The starting design was a 125-residue nanobody (VHH) set against an ABM domain-containing protein from Acidimicrobiales.

Target sequence: MDVSTIAIATFRCSPEGRSALTDFLSGEEGLSVTRAYEGAIRIETLLSNDSDDVILYEEWESVEHHQAYLGWRVETGLADFMSSNGIEFEISYHELSSI

Starting nanobody sequence: QVQLVESGGGSVQAGGSLRLSCAASGSTLLAYTIGWFRQAPGKEREGVAALAVILGETYYADSVKGRFTVSLDNAKNTVYLQMNSLKPEDTALYYCAAYRFGPGDYLSPEEYDYWGQGTQVTVSA

Co-folded model of the target and the binder:
């Protein structure tokens, strides 16, 4: 399959949760690790203008690559981190279009 | 460690509905895949439905598609199984189970590490 997948990860935060999340994402165990993970192609961070949401635009070689990565993050504490900081999480997968 | 307690079982006539609850404690369900399983007398335990909580993705056995629905109440740390259009063949002991999110066959009981005690569902003709 020649088409990569786009994962849109939305973190719905309080101001305090957003601060904790952005500290994590910018740190040594954050997005630098994500960008080096098997199957990661391109990761962009979007900070919402009208809320404390943080949105990640993530291009991966496949859904399976992203889910392996997400499984690793859950195993290493992501779910507990989000719960402790009151962060709600959503993920959706999309096909990148040539349009 | 997560602990799971099912409730909501009972007796109902064919065509009726029941809602099962799986209340979790000790850990957030966000880290888990939650499965519903059932076992009728003389049969093997079979997967009915599952929810990969962090993904928001649901899975159903062919025999229950369109009739059963899995949902989550995150504030109550509880997963529900809404069972509609019940048939006598749905009669079984129903279990809620969990394993930490990862790869695997979501309807295979061998993937699951934590199990509730079960709640009986009986559907009369």

Residues are numbered sequentially along each chain, not by an antibody numbering scheme. All structures and outcomes here were computed, and none was measured at the bench.

The nanobody reached the target with all three binding loops. In CDR1, L30 packed against the target's helical residues A79 and M82. In CDR2, I54 bridged helical L70 and strand residue F89, while L55 rested on another strand residue, I91. In CDR3, F101 lay over the target's L70 and G71, and R100 donated a hydrogen bond to the backbone of V74. Each variant changed the nanobody and was compared with the current lead, initially this design.

## Variant 1: E57→T

The first replacement, E57→T, removed a negative charge from CDR2, at a residue with no steady target contact. With threonine present, the nanobody's hold on the target was predicted to stay about the same. T57 found no lasting partner either, which probably explains the indifference. The starting design remained the lead.

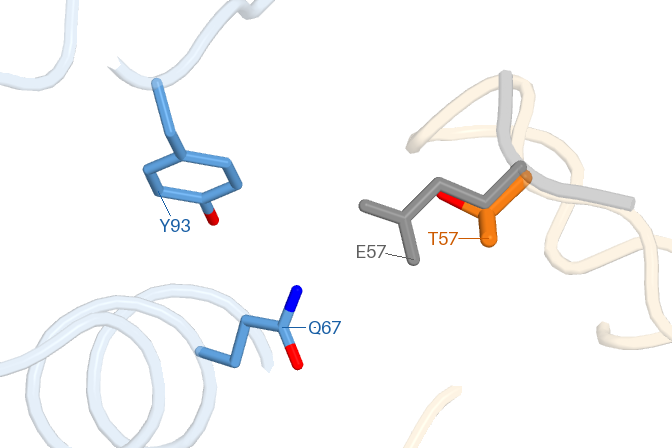
E57→T near target Q67 and Y93, with the old side chain gray, the new one orange and the target's residues blue. These views use one predicted model apiece and draw its polar contacts as dashes; the discussion ignores those that don't recur across predictions.

## Variant 2: T33→V and R100→L

T33→V altered a CDR1 residue with no steady target contact, while R100→L exchanged the hydrogen-bonding arginine of CDR3 for a nonpolar side chain. From what the model said, the pair likely enhanced binding, and it became the current lead.

V33 still had no stable contact, and L100 only grazed the target's V74, but the nanobody's P103 now packed against target Q67 and A68. CDR3 may have settled differently, more than compensating for the lost hydrogen bond. Neither replacement can be credited alone.

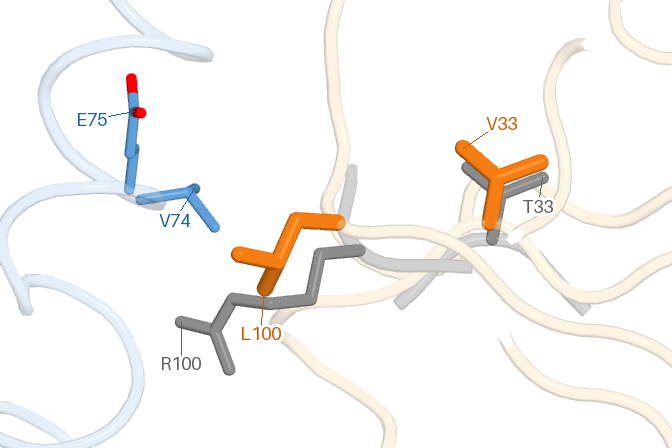
R100→L and T33→V, shown with target V74 and E75.

## Variant 3: L55→P

L55→P put proline in CDR2, where leucine brushed the target's Q67, L70, I91 and Y93. Following this replacement, predicted binding fell sharply, and the lead was kept. The model could not place the variant with confidence. Proline shortens the side chain, restricts the backbone and removes an amide hydrogen, any of which might have unsettled this loop.

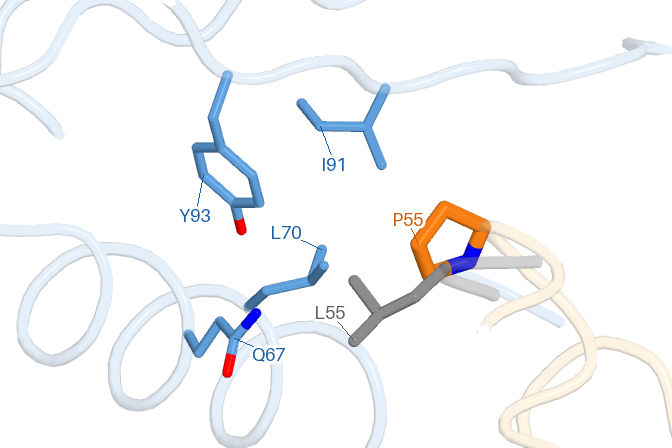
L55→P laid onto the earlier design's pose, with target Q67, L70, I91 and Y93.

## Variant 4: I54→L

I54→L moved the branch point of the CDR2 side chain that packed against target L70 and F89. Compared with the current lead, it was predicted to reduce affinity greatly, and it was dropped. No reliable pose emerged. Leucine and isoleucine have the same size and similar hydrophobicity, so the result suggests that this spot was sensitive to shape.

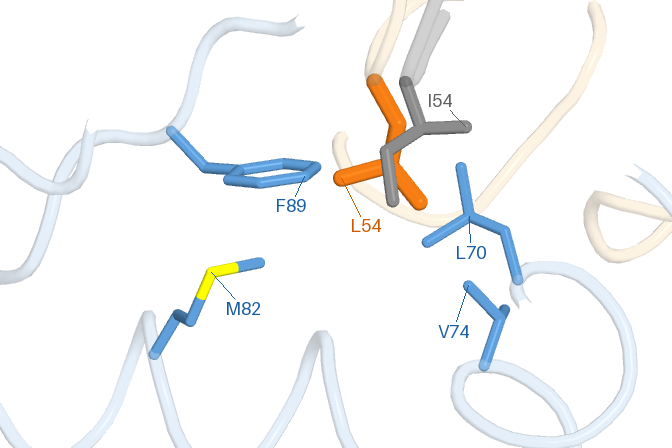
I54→L beside target L70, V74, M82 and F89.

## Variant 5: I54→V

I54→V kept the branching at the β-carbon but took one carbon from the side chain touching target L70 and F89. With valine there, the nanobody's grip was expected to loosen greatly, so isoleucine stayed. The placement was again uncertain. Together with the leucine result, this suggests that the site needed both the reach and the branching of isoleucine.

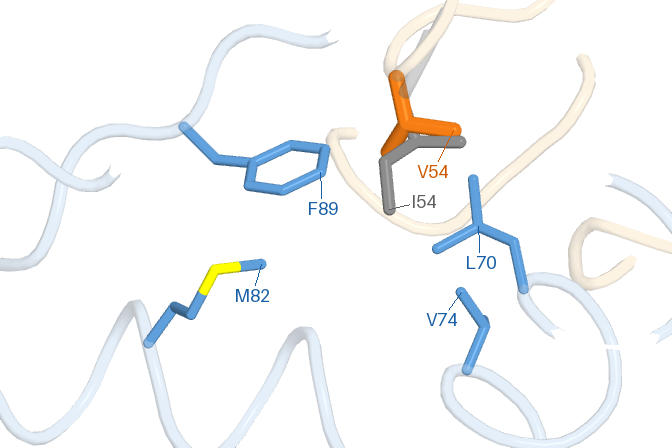
I54→V laid onto the earlier design's pose, with target L70, V74, M82 and F89.

## Variant 6: T28→V

T28→V swapped a hydroxyl for a methyl group in CDR1, where threonine lightly touched the target's A79 and D80. According to the model, this likely diminished binding, and the lead stood. The variant had no dependable pose. Because the two side chains are nearly alike in shape, the hydroxyl may have mattered, perhaps by suiting a partly water-exposed edge of the interface.

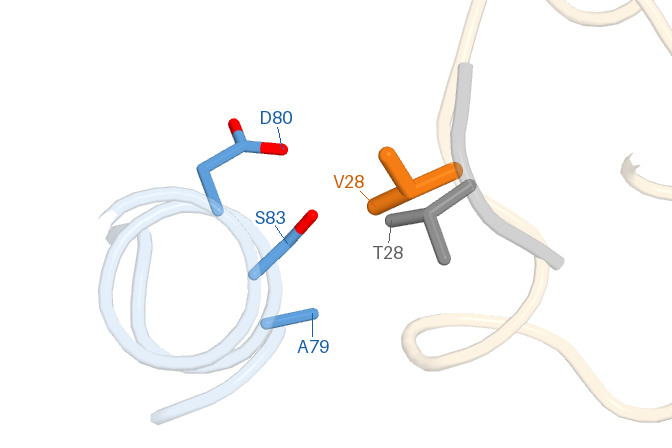
T28→V near target A79, D80 and S83.

## Variant 7: A31→G

A31→G removed a CDR1 methyl group from a residue that just reached the target's V74 and A79. After this replacement, predicted binding was greatly enhanced, and the variant became the current lead.

G31 made the same faint contacts, but its neighbor L30 regained the packing against target M82 seen in the starting design. Glycine takes less room and permits more backbone angles, so it may have let the loop seat L30 better.

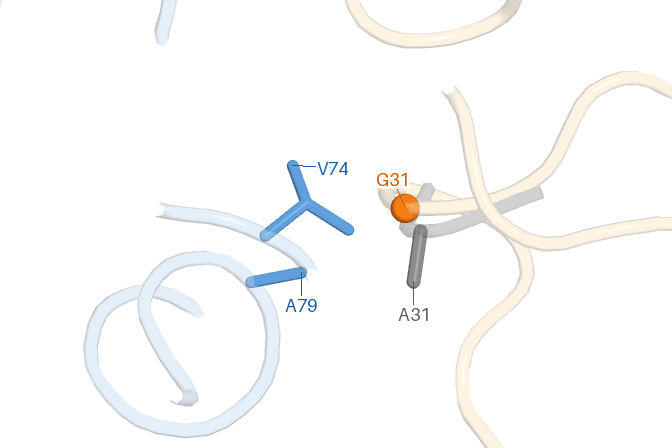
A31→G beside target V74 and A79.

## Variant 8: L55→I

L55→I rearranged the side chain that skimmed target Q67, L70, I91 and Y93. Relative to the current lead, it was predicted to preserve affinity, and leucine was retained. I55 packed against the target's I91 in place of those scattered light contacts. Although proline had fared poorly here, position 55 seemed to accept either of these similarly sized aliphatic residues.

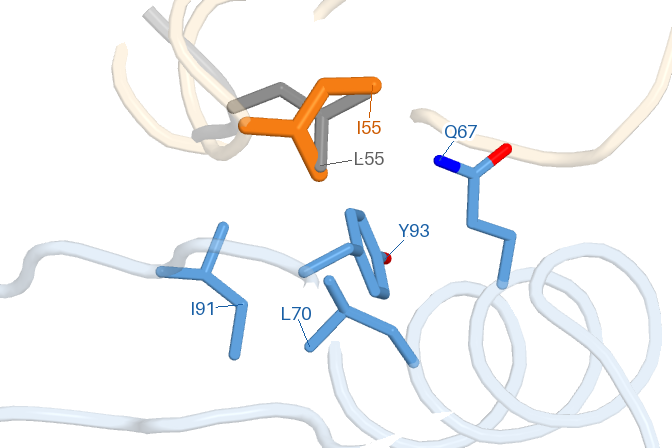
L55→I among target Q67, L70, I91 and Y93.

## Variant 9: F101→K

F101→K put a flexible, positively charged chain in place of the CDR3 ring lying against target Q67, L70 and G71. With lysine present, the modelled hold on the target loosened markedly, and the replacement was discarded. No trustworthy pose was found. A glycine such as G71 leaves a flat patch on a helix, which a ring can cover and a lysine probably could not.

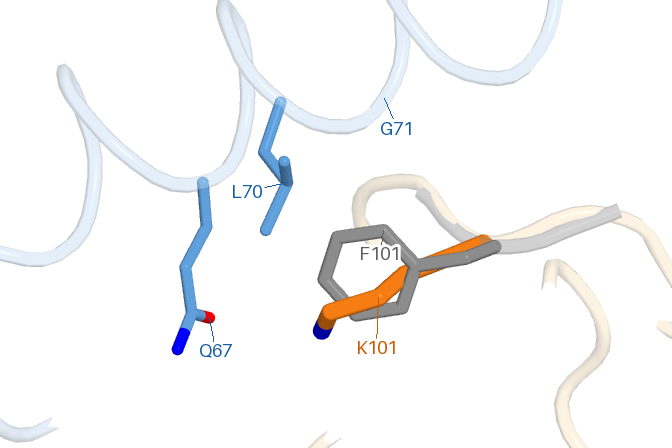
F101→K laid onto the earlier design's pose, with target Q67, L70 and G71.

## Variant 10: I54→F and F101→I

I54→F and F101→I traded side chains between two loops. The isoleucine had packed against target L70 and F89, and the phenylalanine against Q67, L70 and G71. By the model's account, the exchange likely weakened binding a great deal, so the lead was unchanged.

F54 met target L70 and V74 but no longer F89, while I101 kept only L70. The nanobody's P103 gained a contact with target E64. The overall composition was identical, suggesting that the placement of each shape mattered, though the loss cannot be assigned to either replacement.

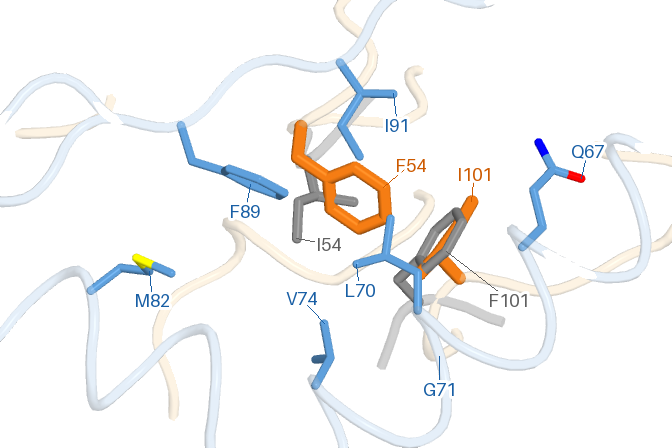
I54→F and F101→I, with target residues including L70, G71, V74 and F89.

## Variant 11: L30→D

L30→D introduced a short, acidic side chain where leucine packed against the target's A79 and M82. Following the replacement, computed binding was much reduced, and leucine was kept. D30 only grazed target A79 and S83, leaving M82 behind. A carboxylate is costly to strip of water, and this largely nonpolar patch probably offered little in return.

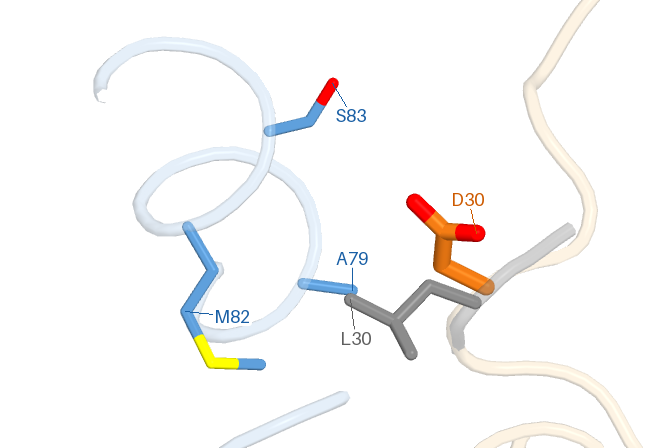
L30→D beside target A79, M82 and S83.

## Variant 12: L55→N and L100→R

L55→N placed an amide where leucine brushed target Q67, L70, I91 and Y93. L100→R restored the original arginine where leucine now packed against target V74 and E75. Against the current lead, the pair was predicted to lower affinity greatly, and neither was carried forward.

The model settled on no convincing pose. Lost nonpolar packing is a plausible cause, and any attraction between arginine and the target's E75 apparently did not offset it. The separate effects remain unknown.

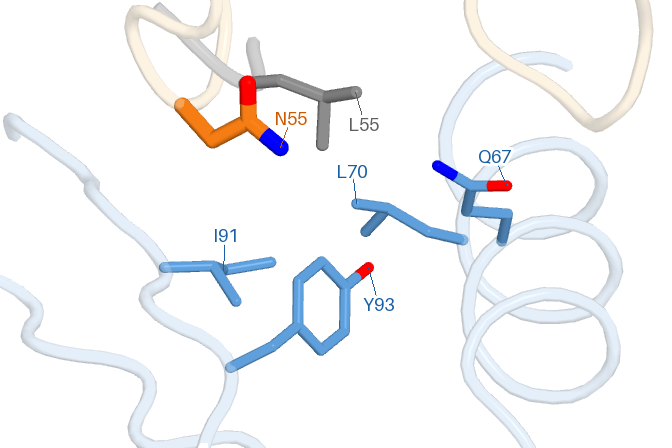
L55→N near target Q67, L70, I91 and Y93.

## Variant 13: T28→L

T28→L enlarged a CDR1 residue that, in the current lead, packed against the target's S83. With leucine in place, the nanobody's hold was predicted to loosen, so threonine stayed. L28 made only glancing contact with S83. Both nonpolar replacements at this position had now lost ground, consistent with a preference for a small, polar side chain.

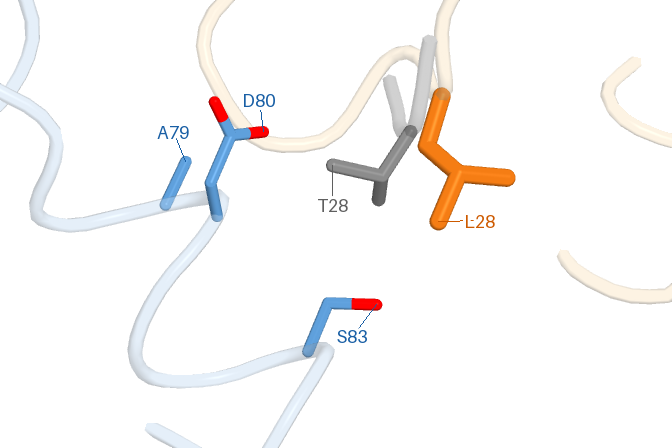
T28→L near target A79, D80 and S83.

## Variant 14: G102→R

G102→R added a long, positively charged side chain to CDR3, where glycine lightly touched the target's G71. From the model's view, it likely strengthened binding, and the variant became the current lead.

R102 had no steady target contact, and the nanobody's F101 lost its packing against target Q67, so the contacts do not explain the gain. A stiffer loop or a general attraction to this acidic target is possible, but both are conjecture.

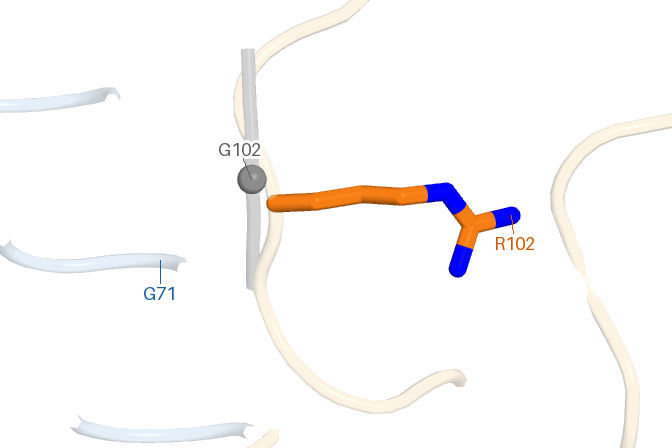
G102→R beside target G71.

## Variant 15: E57→K

E57→K reversed the charge of a CDR2 residue that by now just touched the target's Y93. After the reversal, predicted binding was essentially unaltered, and the lead kept its glutamate. K57 made no persistent contact. With acidic, neutral and basic residues performing alike, this position probably lay outside the working interface.

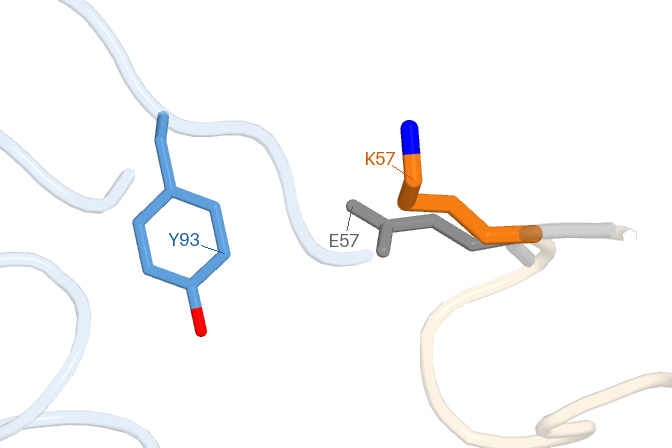
E57→K near target Y93.

## Variant 16: F101→L

F101→L substituted an aliphatic side chain for the ring that packed against target L70, G71 and V74. Compared with the current lead, it was predicted to reduce affinity severely, and phenylalanine was retained. The variant could not be confidently positioned. Alongside the lysine result, this suggests that being nonpolar was not enough, and that the ring's broad, flat face mattered.

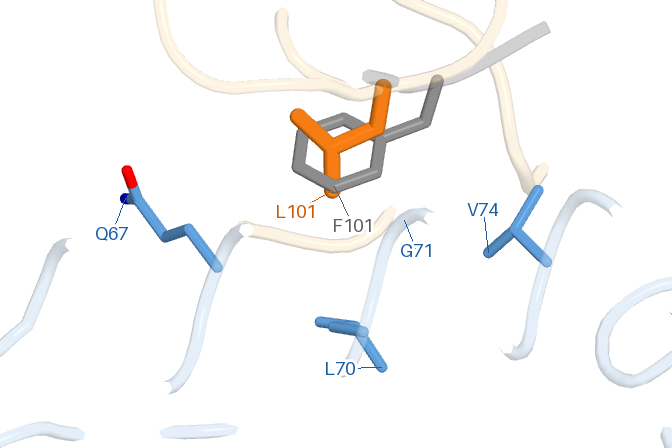
F101→L among target Q67, L70, G71 and V74.

## What the target wants

The best design overall was variant 14, carrying A31→G, T33→V, R100→L and G102→R. Its interface was confidently modelled, and its predicted binding was far better than that of the starting design.

Final nanobody sequence: QVQLVESGGGSVQAGGSLRLSCAASGSTLLGYVIGWFRQAPGKEREGVAALAVILGETYYADSVKGRFTVSLDNAKNTVYLQMNSLKPEDTALYYCAAYLFRPGDYLSPEEYDYWGQGTQVTVSA

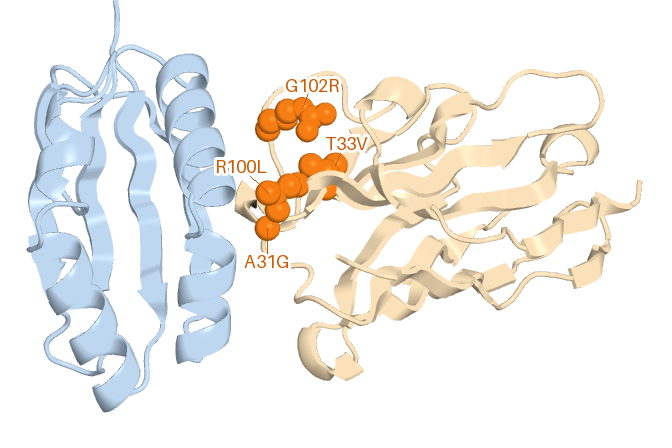
The whole final complex, with the target pale blue, the nanobody pale orange and the side chains that differ from the start shown as orange spheres.

The predictions favored close-fitting nonpolar side chains at the center of the interface. The nanobody's I54 packed against target L70 and F89, F101 covered L70, G71 and V74, and L30 met A79 and M82. Around them, the nanobody's L55 and P103 rested on target Q67, L100 on V74, and T28 on S83.

For a binder in this pose, the predictions favor isoleucine specifically at 54, an aromatic ring at 101, a nonpolar residue like leucine at 30, leucine or isoleucine at 55, and a small polar residue like threonine at 28. They also favor glycine at 31, perhaps to help seat L30, and arginine at 102, for unclear reasons. L100 and V33 are supported only as a pair, and position 57 appears permissive. The changes they argue against are charge at 30 or 101, proline at 55, nonpolar replacements at 28, and even seemingly conservative swaps at 54 and 101.